Biochemist: The target is the quinol monooxygenase YgiN from Actinomycetes: MAHTALLHVTAKPGRGSEVISYYQATLSATRSRPGLIGLRVVRNVEDVNKFLLIEQWDSKADQAAYAEWRSTTPEVMAAFGEMIDSFSLDWWDEVNA

The starting nanobody, numbered sequentially rather than by an antibody scheme, is: AVQLQASGGGFVQPGGSLRLSCAASGFTGKILQMMWFRQAPGKEREFVSAILWSLGATYYADSVKGRFTISRDNSKNTVYLQMNSLRAEDTATYYCAAIIRDYESGDLDIYWGQGTQVTVSS

Predicted structure:
């Protein structure tokens, strides 16, 4: 059963294109992670510094393992300190509609 | 509310040492890692060091490797940064950050402290 995570990312003012370049360089490894079913990256139409990654995982545990692995890499550390004001990830249930 | 309280900054001469600490409180969850960043006036914030909370694995920016040591006290939810052989270029506001996963929701967020000033000058 798929689990939806929404990753909210806010770039520092003027740094949104760097966030795109960062994901272009890094998300192929993410797409190869065990349990990732789907991944889309979208940007807010009114605030070019706001991004949303729509992630579907086989389990919350698979995302947790991915997050721990990603957080240990130097490029993740640099990205958070250099281009990003904030991020948060939360979980969403699919509703029957 | 999640709070990260950093302390230990100050004025020190080149070659000196300082020890920073940062305690995390106000949450019900799991700390995944804690980190130190720094920002000098007119410069972008840069990564300094990180420690994985459960495993204790440590990471350092090249500019501080061999001089700075990150450590933690799990029982106090506190991260430390021992800074030795300080140089003028280490002058910055130092910020701690924590990535915390909430127990009930499984949500994951990054939290930032207010920062503590480190000034290295003769």
């Amino acid at each position: 059963m798929a689990h939806t995570a929404l990753l909210h990312v806010t770039a520092k003012p003027g740094r949104g294109s760097e966030v795109i370049s960062y994901y272009q360089a890094t998300l192929s490894a993410t797409r190869s992670r065990p349990g990732l079913i789907g991944l889309r990256v979208v940007r807010n139409v009114e605030d070019v510094n706001k991004f949303l990654l729509i992630e579907q995982w086989d389990s919350k545990a698979d995302q947790a393992a991915y997050a721990e692995w990603r957080s240990t890499t130097p490029e993740v550390m640099a990205a958070f300190g250099e281009m990003i004001d904030s991020f948060s990830l939360d979980w969403w249930d699919e509703v029957n509609a | 509310a999640v709070q990260l309280q950093a302390s230990g900054g100050g004025f020190v001469q080149p070659g000196g040492s300082l020890r920073l600490s940062c305690a995390a409180s106000g949450f019900t969850g799991k700390i995944l890692q804690m980190m130190w960043f720094r920002q000098a006036p007119g410069k972008e914030r840069e990564f300094v060091s990180a420690i994985l909370w459960s495993l204790g694995a440590t990471y350092y920016a090249d500019s501080v490797k061999g001089r700075f040591t990150i450590s933690r006290d799990n029982s106090k939810n506190t991260v430390y940064l021992q800074m030795n052989s300080l140089r003028a270029e280490d002058t910055a506001t130092y910020y701690c950050a924590a990535i915390i996963r909430d127990y009930e929701s499984g949500d994951l967020d990054i939290y930032w402290g207010q920062g503590t000033q480190v000034t290295v000058s003769s």

Structural biologist: All structures and binding outcomes here are predictions, with no measurement behind them.

Biochemist: What does S105A do in the binder's CDR3?

Structural biologist: It comes out far behind the start in the prediction. Ser105 hydrogen-bonds through its backbone to the target's Lys60, whereas the mutant has no reliable placement. Alanine keeps that backbone, so the contact doesn't explain the loss.

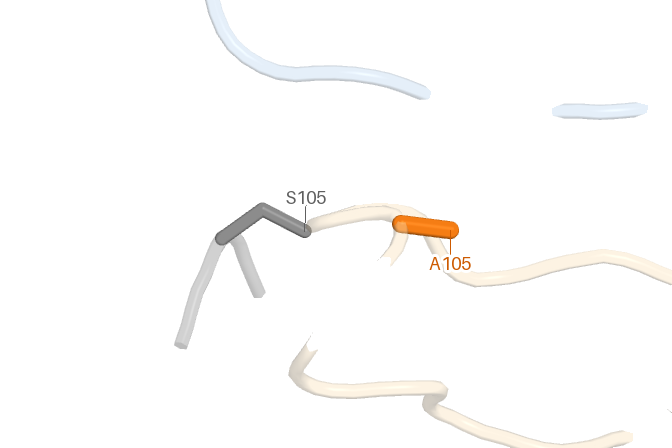
S105A is overlaid on the earlier pose, with the old side chain gray and the new one orange; target residues, blue in close-ups, are too distant to appear. Dashes in these pictures mark polar contacts in a single prediction; the text counts only contacts that most of the models share.

Biochemist: And I99L, in the same loop?

Structural biologist: It is a much poorer predicted binder. Ile99 rests against the target's Phe87, and with leucine the binding mode becomes uncertain. Both are hydrophobic and equal in size, so the position of the branch may matter.

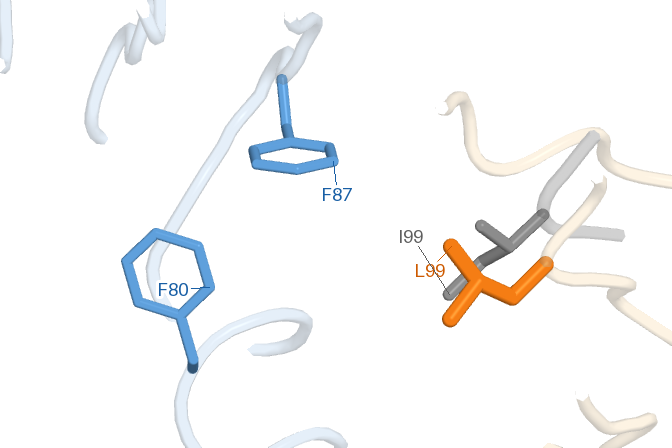
I99L is shown beside the target's Phe80 and Phe87.

Biochemist: How about R101H, also in CDR3?

Structural biologist: It underperforms badly in silico. Arg101 hydrogen-bonds to Gln63 and lies against Ala64 on a target helix. The mutant yields no convincing complex, perhaps because histidine lacks arginine's reach.

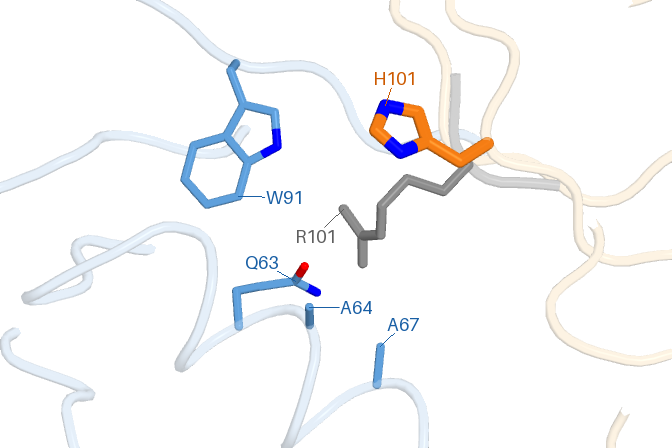
R101H is overlaid on the earlier pose, near the target's Gln63, Ala64, Ala67 and Trp91.

Biochemist: What happens with D107E?

Structural biologist: The prediction puts it far behind. Asp107 in CDR3 meets a target strand, touching Asp90 and hydrogen-bonding to the backbone of Trp91. Glutamate keeps the charge but gives no dependable pose; its extra carbon may misplace the carboxylate.

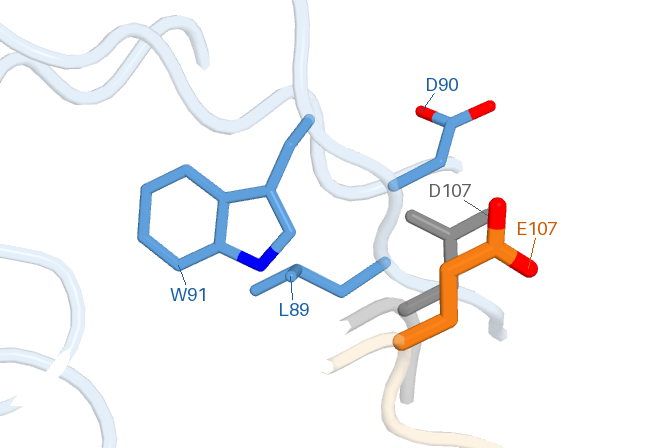
D107E appears with the target's Leu89, Asp90 and Trp91.

Biochemist: Over in CDR2, what about L52Y?

Structural biologist: That makes a far poorer predicted binder. Leu52 sits against the target's helical Thr72, while the tyrosine mutant cannot be placed with confidence. The ring may be too bulky there.

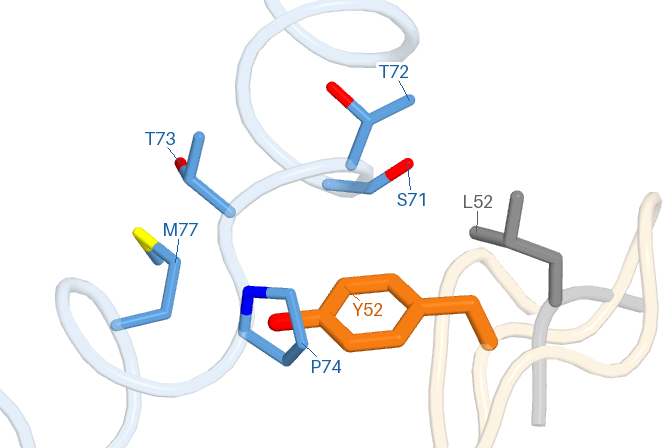
L52Y is shown with the target's Ser71, Thr72, Pro74 and Met77.

Biochemist: And D109L in CDR3?

Structural biologist: It underperforms in silico. Asp109 only grazes the target's Phe87, Ser88 and Leu89, yet leucine leaves the pose uncertain. Such faint contacts offer little explanation.

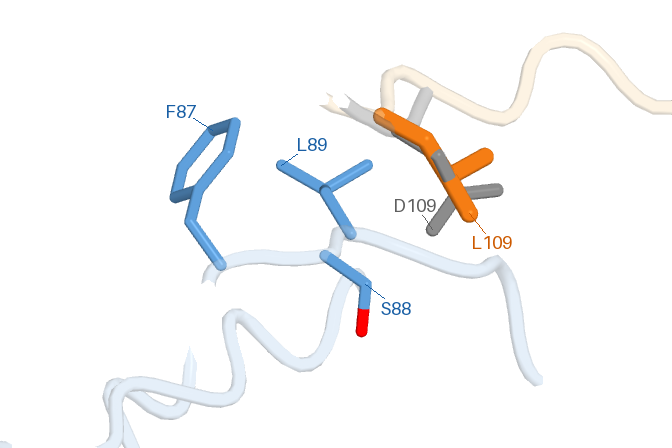
D109L appears alongside the target's Phe87, Ser88 and Leu89.

Biochemist: What about its neighbor, I110L?

Structural biologist: It comes out far ahead in the prediction and becomes the best design so far. Leu110 keeps isoleucine's contact with the target's Phe87 and adds a hydrogen bond between their backbones. Moving the branch away from the main chain may ease pairing with that strand.

In the binder's framework, Glu44 gains a salt bridge to the target's Lys12, and Phe47 meets the target's Ala78 and hydrogen-bonds through its own backbone to Glu82. The binder's Leu108 loses its packing against Phe87.

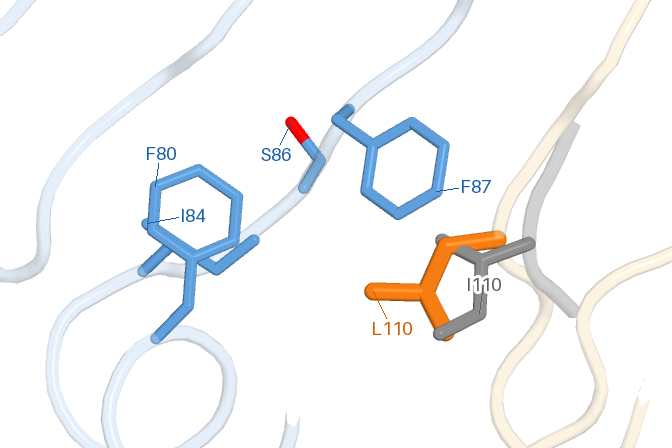
I110L is shown among the target's Phe80, Ile84, Ser86 and Phe87.

Biochemist: Starting from that design, how does D107V/L110Y fare?

Structural biologist: It underperforms heavily in silico. Asp107 and Leu110 both hydrogen-bond to the target strand's backbone, and the double mutant has no trustworthy pose. Valine removes a polar side chain and tyrosine may crowd the target's Phe87, but their effects can't be separated.

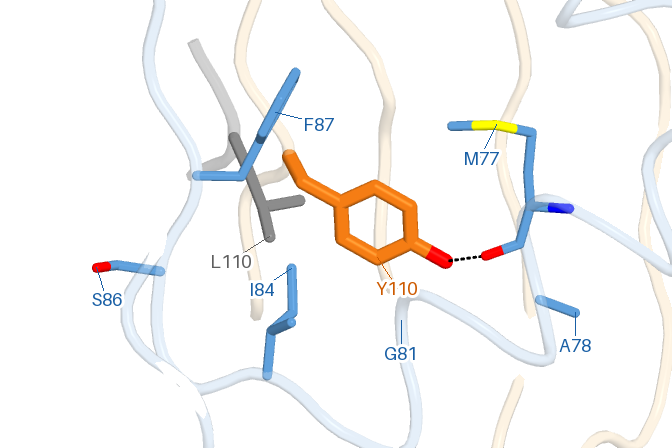
L110Y appears with target residues including Met77, Gly81, Ile84 and Phe87.

Biochemist: And L32W/S105K?

Structural biologist: This pair is a much poorer predicted binder. Leu32 in CDR1 touches the target's Ala67, and Ser105 bonds to its Lys60; after mutation, the arrangement is unclear. Tryptophan's bulk or a positive charge near Lys60 could be responsible.

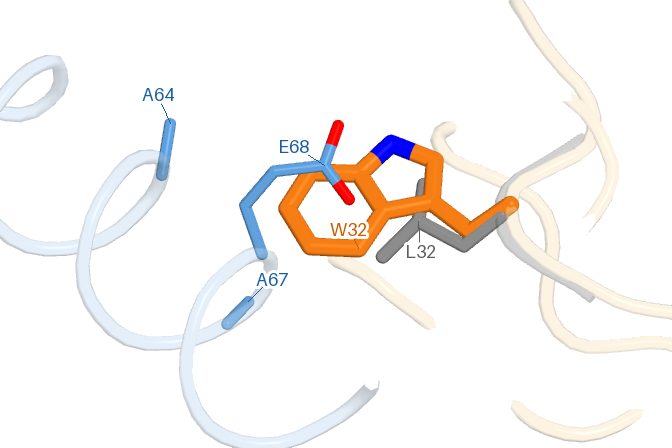
L32W is overlaid on the earlier pose, beside the target's Ala64, Ala67 and Glu68.

Biochemist: What does L52N do?

Structural biologist: It outperforms the best design so far in silico and is kept alongside I110L. Leu52 simply leans on the target's Ser71 and Thr72. Asparagine still touches Thr72 and hydrogen-bonds to both the backbone and side chain of Ser71, so a compact amide seems to suit this polar patch better than leucine or tyrosine. Elsewhere, the binder's Leu55 gains contact with Thr72, while its Asp107 loses the bond to the target's Trp91.

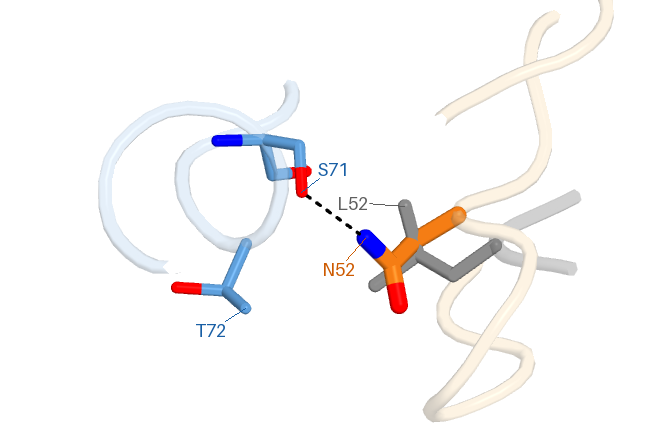
L52N is shown with the target's Ser71 and Thr72.

Biochemist: And Y59F, further along CDR2?

Structural biologist: It comes out about level in the prediction, so tyrosine stays. Tyr59 touches the target's Pro74, and phenylalanine also reaches Glu75 and Ala78 on that helix. The hydroxyl appears dispensable, and the wider contact brings no clear benefit.

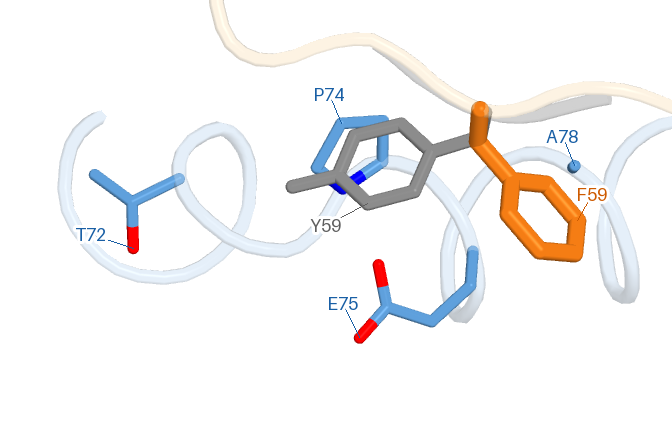
Y59F appears near the target's Thr72, Pro74, Glu75 and Ala78.

Biochemist: How does R101D/S105I compare?

Structural biologist: It falls far behind in the prediction. Asp101 loses arginine's hydrogen bond to the target's Gln63 and only brushes Ala64. Ile105 has no lasting contact in place of serine's bond to Lys60, and the binder's Asp107 comes away from the target's Asp90. Lost reach at position 101 is a plausible cause, though either mutation could contribute.

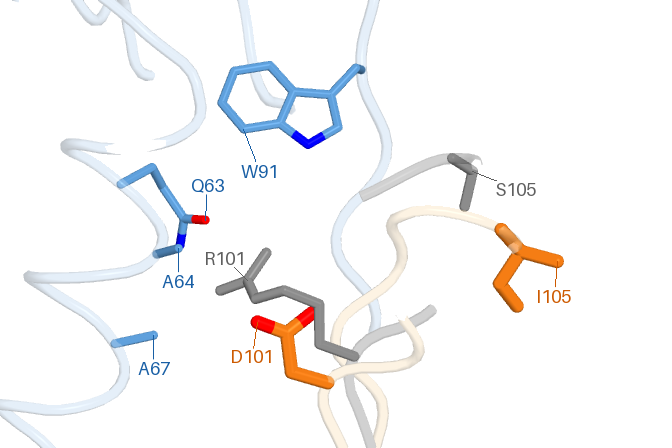
R101D/S105I is shown with the target's Gln63, Ala64, Ala67 and Trp91.

Biochemist: What about L108G in CDR3?

Structural biologist: It is a far poorer predicted binder. In the best design so far, Leu108 touches the target's Phe87 and pairs backbones with Leu89. With glycine, no reliable complex emerges, possibly because the loop loses hydrophobic surface and becomes too flexible.

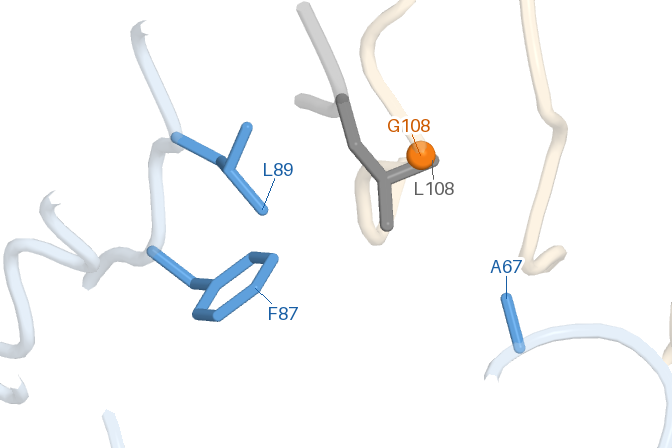
L108G appears beside the target's Ala67, Phe87 and Leu89.

Biochemist: And R101F/L108N?

Structural biologist: In silico it underperforms by a wide margin. Arg101's contacts with the target helix and Leu108's with the strand give way to an uncertain pose. Phenylalanine cannot reproduce the hydrogen bond to the target's Gln63, and asparagine is probably a poor partner for its Phe87, but neither is tested alone.

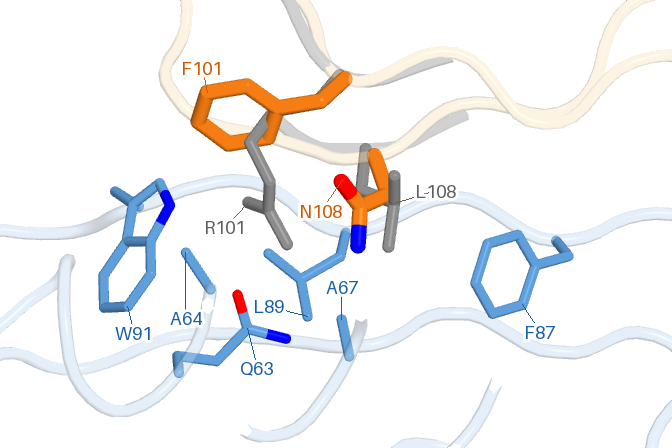
R101F/L108N is overlaid on the earlier pose, with target residues including Gln63, Ala64, Phe87 and Leu89.

Biochemist: What happens with A57I/G106W?

Structural biologist: It is a better predicted binder, and both mutations are carried forward. Ala57 in CDR2 has no consistent partner, whereas isoleucine reaches the target's Thr72 and Pro74. Trp106 in CDR3 keeps glycine's backbone hydrogen bond to the target's Trp91 and adds packing against Lys60, Ala61, Ala64 and Trp91. Both plausibly bury more surface, so neither takes sole credit.

The binder's Asn52 also settles against Ser71, while its Leu55 leaves Thr72 and its Ser105 loses the bond to Lys60.

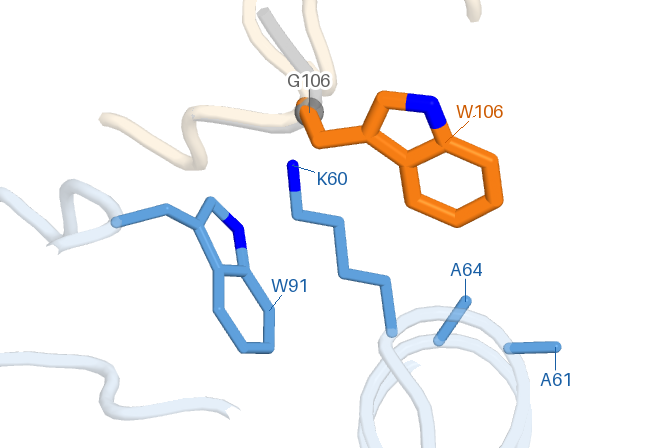
G106W is shown among the target's Lys60, Ala61, Ala64 and Trp91.

Biochemist: And Q33Y in CDR1?

Structural biologist: The prediction is essentially unchanged, so glutamine stays. Gln33 touches the target's Met77, and tyrosine adds Ser71, Val76 and Phe80. The binder's Lys30, Phe47 and Ala50 gain packing against the target's Glu68, Gly81 and Met77, respectively. However, Phe47 lets go of Ala78 and its hydrogen bond to Glu82, and the binder's Glu44 loses a salt bridge to the target's Arg15. The gains and losses may cancel.

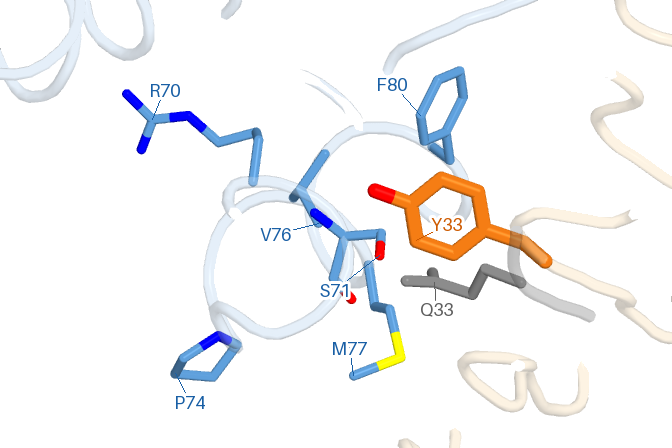
Q33Y appears with target residues including Ser71, Val76, Met77 and Phe80.

Biochemist: Which design ranks highest overall?

Structural biologist: L52N/A57I/G106W/I110L, a far better predicted binder than the start, with a confidently modelled interface: AVQLQASGGGFVQPGGSLRLSCAASGFTGKILQMMWFRQAPGKEREFVSAINWSLGITYYADSVKGRFTISRDNSKNTVYLQMNSLRAEDTATYYCAAIIRDYESWDLDLYWGQGTQVTVSS

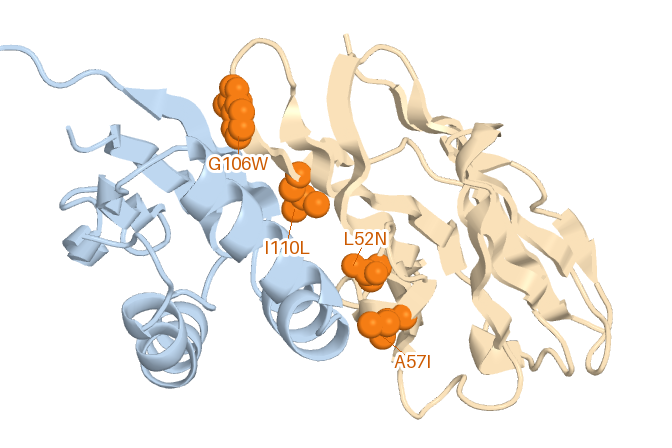
The final complex shows the target in pale blue and the binder in pale orange, with side chains that differ from the start as orange spheres.

Biochemist: So what does this target want from a binder?

Structural biologist: The predictions favor a CDR3 that pairs with the target strand at Phe87 and Leu89, using leucines at binder positions 110 and 108, supported by isoleucine at 99 and aspartate at 107. Against the target helices, they favor arginine's long hydrogen-bonding side chain at 101, a compact amide at 52 and, taken together, larger hydrophobic residues at 57 and 106. Position 59 accepts tyrosine or phenylalanine, and 33 glutamine or tyrosine.

They disfavor a bulky ring at 52, shorter replacements at 101, glycine at 108, and the replacements tried for Ser105 and Asp109. Even conservative swaps need care: glutamate fares poorly at 107, and changing isoleucine to leucine greatly helps predicted binding at 110 while greatly harming it at 99.